# Tuning a nanobody against dephospho-CoA kinase

Target, dephospho-CoA kinase from Eubacteriales: MITVAITGGIGSGKSTVTEYLISLGFIVVDADAISRQMTAPAGDAIPYIREHFGSSYILEDGSMDREAMRALVYTDSKALKILEKGTTEAVIQRIDKIKSDALNSGFKVIFFDIPLLFEKNQQDNYDFVWLITADYNTRLKRVMLRDAIDKESIEKIMQVQKTDDFKKKEADIIISNDGTLDELYTSIDKILKNCSLL

Starting nanobody, numbered sequentially along the chain: DVQLVESGGGLVQPGGSLRLSCAASGDILRSYIMGWYRQAPGKQRELVATISKYGGTNYADSVKGRFTISRDNAKNTVYLQMNSLRPEDTAVYYCNAEWGDDILHSVDYWGQGTLVTVSS

Computed backbone of the complex, before any changes:
């Protein structure tokens, strides 16, 4: 079973890549959705959070109080490390189950959509890393015009992401999305063919 | 900012059905995890259902089998089909859009809510 992490900054066109892969019949897993499930009601990380932070951080429905936890870890780096350890372990266990189920269903590869892959230092957990890039002005234009999102909201997301220069050094495959949709699809097809996945 | 507008709430008898809609500004469904939450009077807000960017769904145990979350990317709209409604489903239902899962660096947006009342 081959695991591929797909990452890229906002506006890079990562969603276009993942949607194309899905249309070709590949599994794409939303890693952010998994992570949020770990702290949702009955989430796998909830017992850990109750043990290390106390029941005051658990809401009536059994979920983690994300607002209270954010306030705590914003000023307490030790609390952040404790939180990240437990939530990361829960995510890894869930991914291992997804890999096992996909293998039993005959899949050769799983793609994981991980916008914060490098920011969370998770790149070593995957067999290959695909980085989707585009120049800054292209990314900004796409998000403002296509998504109808204001510049302030875009900047919040961009501020939490590392630069493309850092990421290019760490990625196994770099896919540039500065041209047409057809050019992007052609690039993906070539990569998949070279890996014997088409 | 991202705009989320819920509709479809109202008064319904037990056993009845409603469909909630959440219209989002722009083409955000491709980048965000969408969800429905609810808050009954005097209660904390609780998760009802989520749908990932790629169509994976998750449901609270209390609604599983009765509620269905779905999305229409062309209309930039998320739906909650609510069947077999019970009085305990009475709440304000909120649409939510979430990006990221770094607790320090995530972005969440909420609609104003739509009231669902299940009463005889």
């Amino acid at each position: 079973m081959i695991t591929v992490a797909i990452t890229g900054g906002i506006g890079s066109g990562k969603s276009t890549v993942t949607e194309y892969l899905i249309s070709l019949g590949f599994i794409v897993v939303d890693a952010d959705a998994i992570s949020r499930q770990m702290t949702a009601p009955a989430g796998d990380a909830i017992p850990y959070i109750r043990e290390h932070f106390g029941s005051s951080y658990i809401l009536e429905d059994g979920s983690m109080d994300r607002e209270a936890m954010r306030a705590l870890v914003y000023t307490d780096s030790k609390a952040l490390k404790i939180l990240e350890k437990g939530t990361t372990e829960a995510v890894i266990q869930r991914i291992d189950k997804i890999k096992s189920d996909a293998l039993n269903s005959g899949f050769k590869v799983i793609f994981f959509d991980i916008p914060l892959l490098f920011e969370k230092n998770q790149q070593d957990n995957y067999d290959f890393v695909w980085l989707i890039t585009a120049d800054y002005n292209t990314r900004l234009k796409r998000v403002m015009l296509r998504d109808a999102i204001d510049k302030e909201s875009i900047e919040k997301i961009m501020q939490v992401q590392k630069t493309d220069d850092f990421k290019k050094k760490e990625a196994d495959i770099i896919i540039s999305n500065d041209g047409t949709l057809d050019e992007l699809y052609t690039s993906i097809d070539k990569i998949l063919k070279n890996c014997s996945l088409l | 900012d991202v705009q989320l507008v819920e509709s479809g709430g109202g008064l319904v008898q037990p056993g009845g059905s409603l469909r909630l809609s959440c219209a989002a500004s722009g083409d955000i469904l491709r980048s965000y995890i969408m969800g429905w939450y609810r808050q009954a009077p005097g209660k904390q807000r609780e998760l009802v259902a989520t749908i990932s960017k790629y169509g994976g769904t998750n449901y609270a145990d209390s609604v599983k089998g009765r509620f269905t979350i779905s999305r229409d990317n062309a209309k930039n709209t998320v739906y909650l089909q609510m069947n077999s409604l019970r009085p305990e489903d009475t709440a304000v239902y909120y649409c939510n859009a979430e990006w990221g899962d770094d607790i320090l660096h995530s972005v969440d947006y909420w609609g104003q809510g739509t009231l669902v009342t299940v009463s005889s």

All structures and outcomes here are computed predictions, not measurements.

## Step 1: Ser52Arg and Asp101Thr

Might this pair be expected to weaken binding?

Result: Yes, much poorer binding is predicted.

In the starting design, Ser52 of CDR2 rests against target Asp30, and Asp101 of CDR3 hydrogen-bonds to target Ser35. The variant has no reliable placement, so neither change can be singled out. Both are dropped.

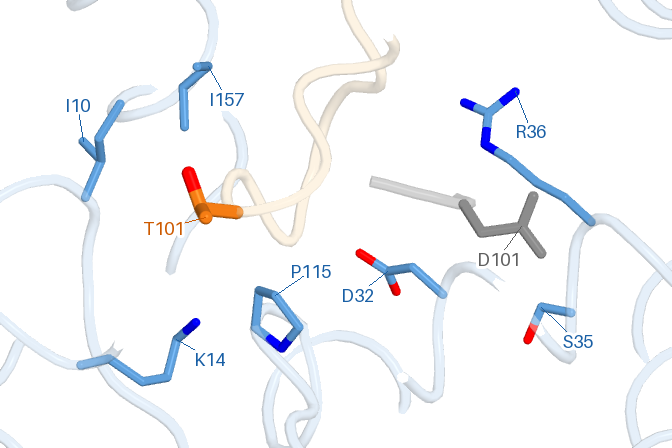
Asp101Thr near target Asp32, Ser35 and Arg36, with the old side chain gray, the new one orange and target residues blue. In every panel, a dashed line is a polar contact in that particular model; a bond that most other predictions lack is treated as absent in the text.

## Step 2: Arg30Gly, Tyr54Met and Asp101Phe

What do these changes mean for predicted binding?

Result: Reduced binding.

Glycine gives up CDR1's salt bridge to target Glu19, and methionine loses CDR2's hydrogen bonds to target Thr18 and Asp113. The pose shifts, and Phe101 reaches target Ile10, Pro115 and Leu116. That greasy contact may not repay the polar losses. The starting design stays.

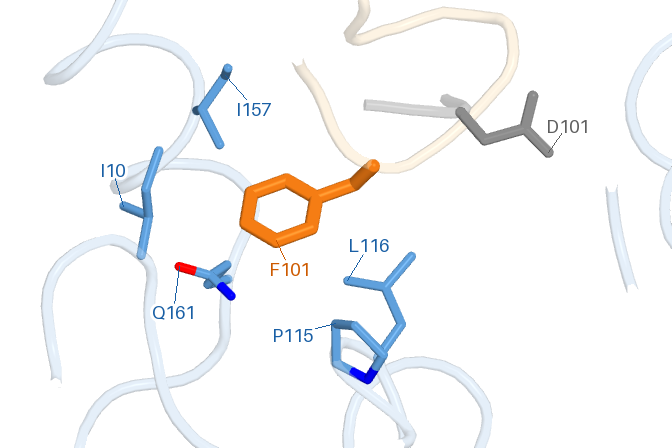
Asp101Phe beside target Ile10, Pro115 and Leu116.

## Step 3: Tyr32Leu

Does this CDR1 change raise predicted binding?

Result: It doesn't; it lowers it sharply.

Tyr32 lies against target Ile149. Leucine is hydrophobic too, yet the model cannot dock the variant with confidence, which suggests that the flat aromatic ring matters. Tyrosine stays.

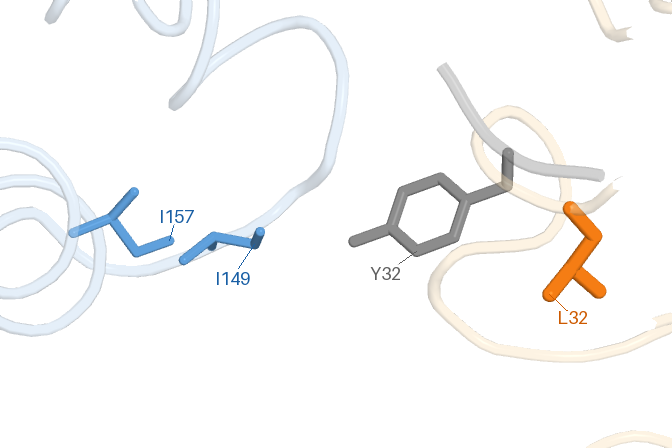
Tyr32Leu near target Ile149 and Ile157.

## Step 4: Arg30Lys, Tyr54Glu and Leu104Phe

Is predicted binding gained or reduced with this trio?

Result: Greatly reduced.

No dependable pose emerges, and the trio is discarded. Lysine keeps the charge facing target Glu19, while phenylalanine adds bulk where CDR3 meets target Val73 and Tyr74. Glu54 would put a negative charge beside target Asp30 and Asp113, a plausible but unproven culprit.

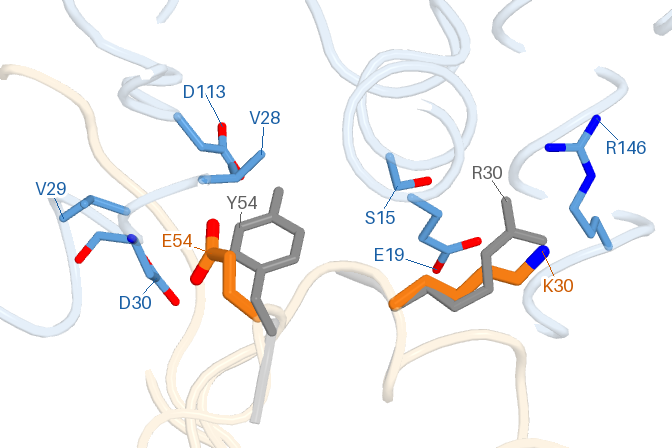
Tyr54Glu and Arg30Lys near target Glu19, Asp30 and Asp113.

## Step 5: Ile33Glu

Might this variant be expected to bind more poorly?

Result: No; it should bind better.

In CDR1, Ile33 touches target Asp32 and Ala33. Glutamate keeps the alanine contact and adds a salt bridge to target Arg36. That pairing probably outweighs the loss of the bridge from binder Lys53 to target Asp30. This becomes the working design.

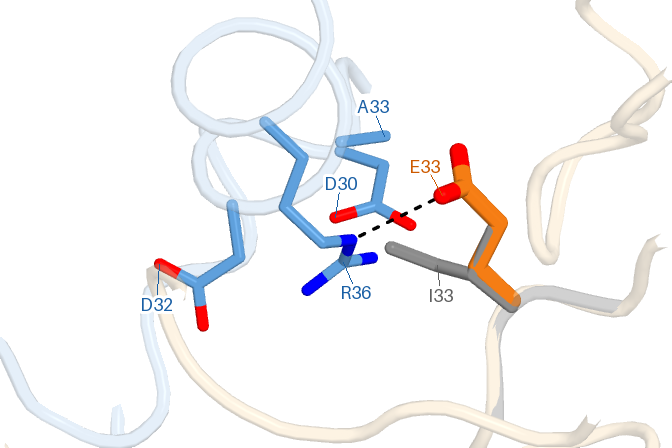
Ile33Glu among target Asp32, Ala33 and Arg36.

## Step 6: Asp101Ile, Asp102Gly and His105Tyr

How does this CDR3 set affect predicted binding?

Result: Binding is reduced.

In the working design, Asp101 pairs with target Lys120 and Asp102 with target Arg66. Both bridges go, the pose moves, and binder Glu33 loses target Arg36. Ile101 finds target Pro115 and Leu116, and Tyr105 reaches target Arg70, apparently without compensating. The set is left behind.

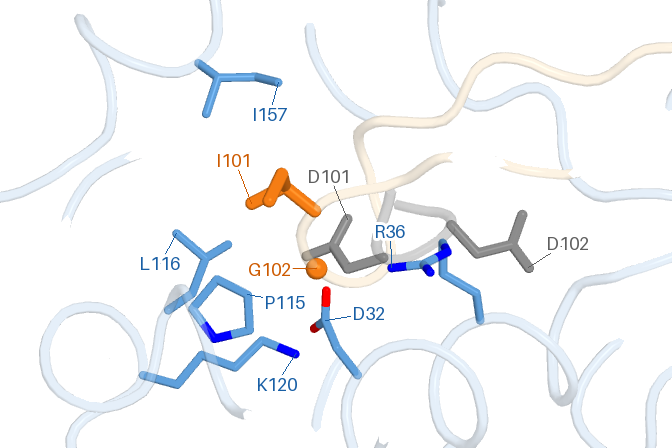
Asp101Ile and Asp102Gly near target Arg36, Leu116 and Lys120.

## Step 7: Trp99Tyr

Does a smaller ring here improve predicted binding?

Result: It doesn't; binding is about flat.

This CDR3 residue keeps target Pro115 and Ile157, trading Leu116 and Gln161 for Ile10. The largely hydrophobic patch seems to accept either ring. The working design keeps tryptophan.

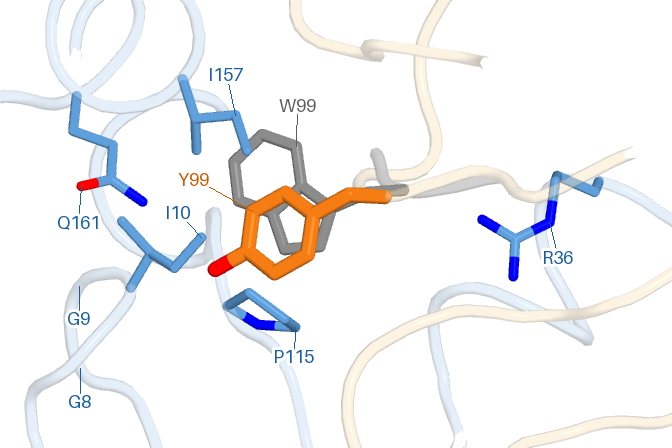
Trp99Tyr beside target Ile10, Pro115 and Ile157.

## Step 8: Ser31Arg, Asp101Ala and His105Tyr

Do these changes gain or lose predicted binding?

Result: They gain it.

Ser31 in CDR1 has no lasting contact, whereas arginine forms a salt bridge with target Asp147. Ala101 gives up target Lys120 and settles against target Asp32, and Tyr105 keeps histidine's contact with target Val160. Binder Lys53 also regains target Asp30. The credit cannot be divided, and all three changes join the working design.

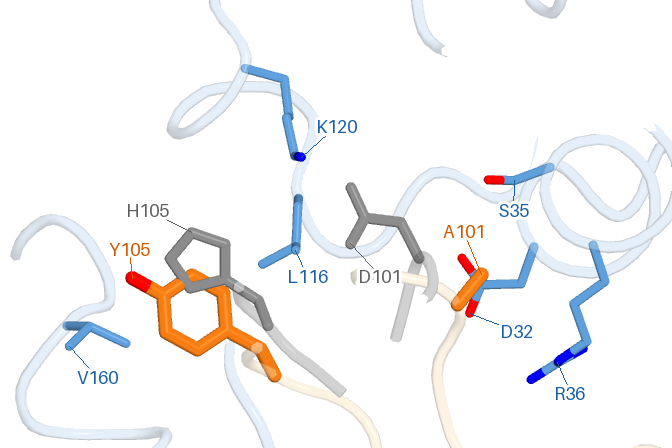
Asp101Ala and His105Tyr with target Asp32, Lys120 and Val160.

## Step 9: Asp102Ile and Ile103Thr

Should we expect poorer binding from this CDR3 pair?

Result: Yes, far poorer.

Asp102, now bridging to target Lys120, becomes an uncharged residue against target Met64 and Arg66. Ile103 nestles among target Arg66, Arg70, Val73 and Leu83, but the smaller, polar threonine touches only target Glu84. Losing both a charge pair and hydrophobic packing probably explains the drop. Neither change is kept.

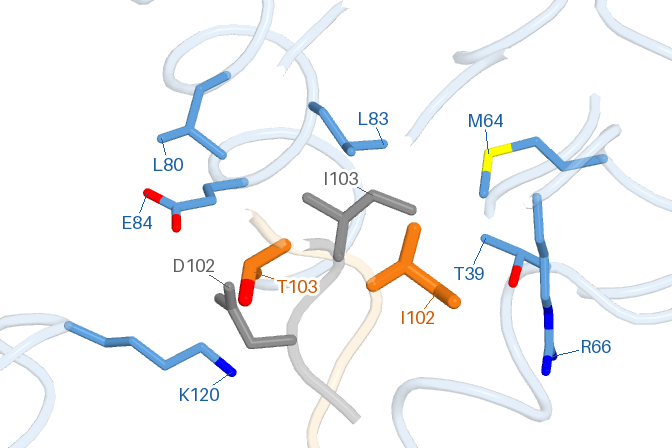
Ile103Thr and Asp102Ile near target Arg66, Leu83 and Lys120.

## Step 10: Ala101Thr

What is the predicted consequence of this change?

Result: Greatly reduced binding.

Threonine adds a hydrogen bond to target Asp32 and touches target Leu116, while binder Ile103 slips off target Val73. These contacts hardly explain so large a fall, though a branched side chain may distort the loop. Alanine stays.

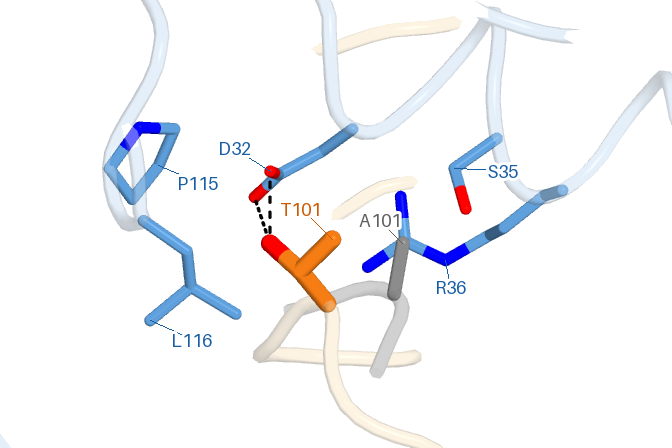
Ala101Thr beside target Asp32 and Leu116.

## Step 11: Ile28Glu, Lys53Tyr and Tyr105Leu

Does this combination raise predicted binding?

Result: No, it lowers it steeply.

The variant finds no convincing pose and is set aside. Tyrosine cannot reproduce the salt bridges from Lys53 to target Asp30 and Asp113. Glu28 would bring like charge near target Asp147, and Leu105 removes the ring from target Val160. Any of these could contribute.

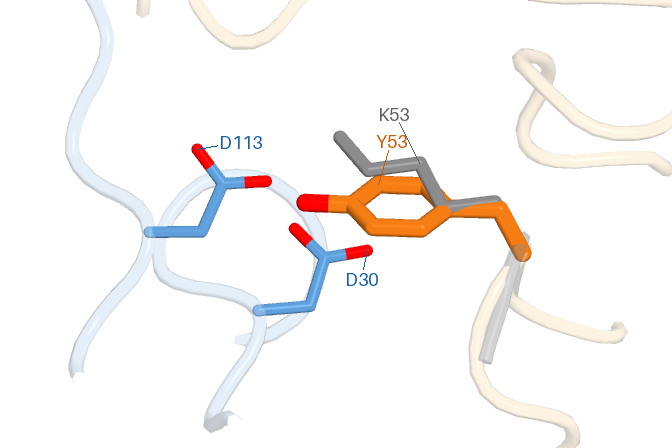
Lys53Tyr near target Asp30 and Asp113.

## Step 12: Ile103Leu, Tyr105Asp and Tyr109Asn

Is binding predicted to rise or fall with these CDR3 changes?

Result: It falls a long way.

The changes reshape the side chain against target Val73 and Leu83, put a charge by target Val160, and replace the tyrosine bonded to the backbone of target Ala148. With no trustworthy pose, the cause stays open. The working design is unchanged.

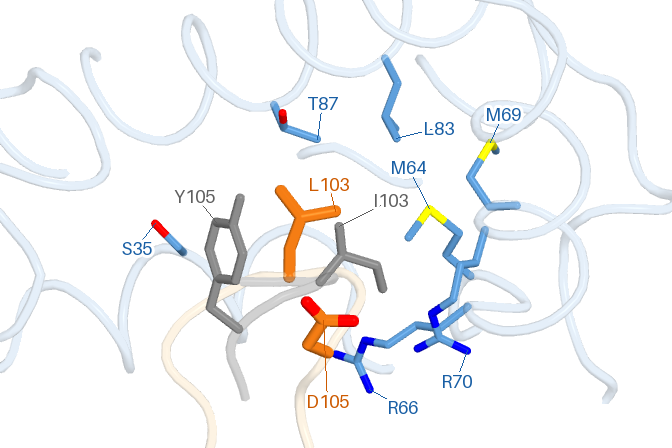
Ile103Leu and Tyr105Asp, with target Arg66, Arg70 and Leu83.

## Step 13: Tyr105Phe and Ser106Asp

Might this pair be expected to bind less well?

Result: Yes, much less well.

Ser106 only grazes target Arg66, and aspartate forms a salt bridge with it. However, the pose shifts, binder Glu98 loses that same arginine, and Phe105 leaves target Val160. The new acid may simply displace an existing partner. Both changes are dropped.

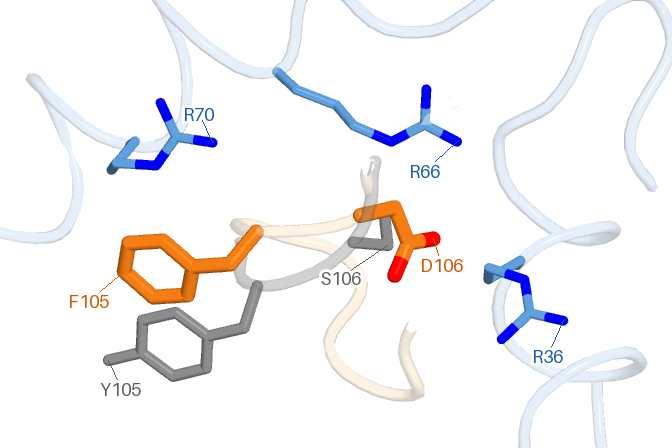
Tyr105Phe and Ser106Asp near target Arg66 and Arg70.

## Step 14: Tyr32Phe and Trp99Tyr

What do these two ring swaps do to predicted binding?

Result: They enhance it.

Phe32 trades a hydrogen bond to the backbone of target Asp147 for packing on target Ile149. Tyr99 releases that isoleucine but keeps target Ile10 and Ile157, and binder Val2 also meets target Ile149. Trp99Tyr alone is neutral in step 7, hinting at a role for Phe32, though the background differs. Both enter the working design.

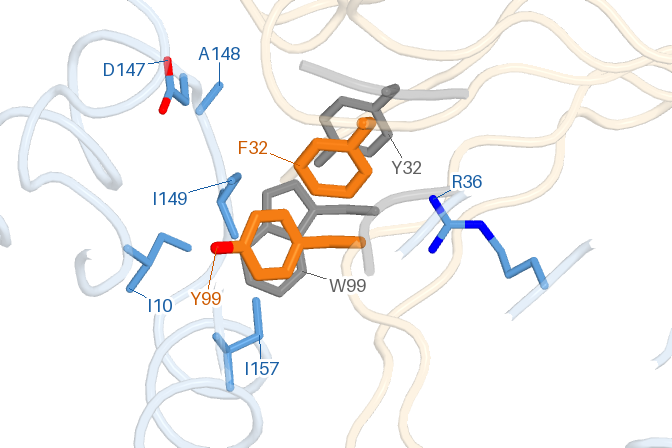
Trp99Tyr and Tyr32Phe around target Ile10, Ile149 and Ile157.

## Step 15: Tyr99Ser, Gly100Ser and Tyr105Met

Does this CDR3 trio strengthen predicted binding?

Result: It doesn't; it weakens it greatly.

No credible pose remains, and the changes are discarded. They remove one ring from target Ile10 and Ile157 and another from target Lys156, Gln159 and Val160. Serine may also constrain position 100, whose backbone bonds to target Arg36.

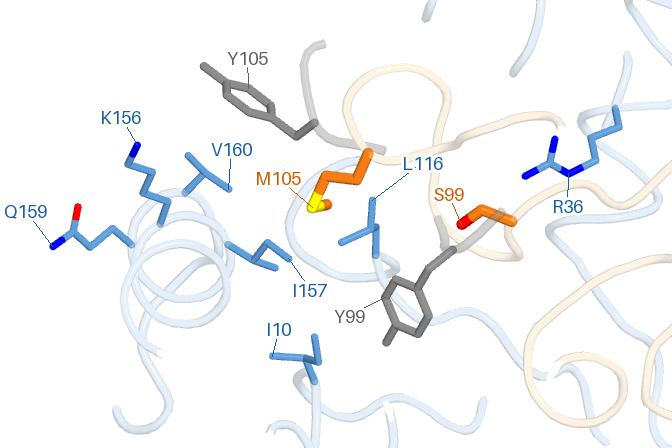
Tyr105Met and Tyr99Ser near target Ile10, Ile157 and Val160.

## What this target wants

The best design comes from step 14 and is predicted to bind far better than the start, with a confidently modelled interface. It carries Ser31Arg, Tyr32Phe, Ile33Glu, Trp99Tyr, Asp101Ala and His105Tyr.

Final nanobody: DVQLVESGGGLVQPGGSLRLSCAASGDILRRFEMGWYRQAPGKQRELVATISKYGGTNYADSVKGRFTISRDNAKNTVYLQMNSLRPEDTAVYYCNAEYGADILYSVDYWGQGTLVTVSS

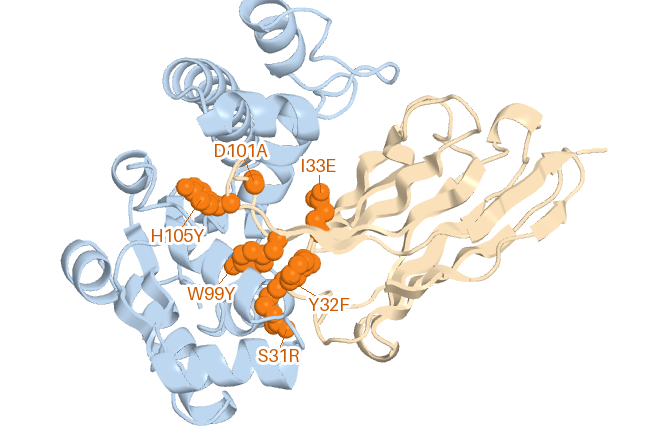
The final complex, with the target pale blue, the binder pale orange and changed side chains as orange spheres.

The predictions favor matched charges. Binder Arg30 meets target Glu19, Arg31 meets target Asp147, and Lys53 meets target Asp30 and Asp113. Binder Glu33 and Glu98 pair with target Arg36 and Arg66, respectively.

They also favor aromatic rings: Phe32 on target Ile149, Tyr99 on target Ile10 and Ile157, Tyr105 on target Val160, and Tyr54 hydrogen-bonded to target Thr18 and Asp113. CDR3 fares best with small residues at 100 and 101, and with hydrophobic Ile103 and Leu104 against target Val73.

The clearest changes to avoid are leucine at binder position 32 and threonine at 101, each predicted to be very costly alone. Evidence from combined changes also cautions against acids beside the target's aspartates, bulk at 101, and trading established packing or salt bridges for new contacts.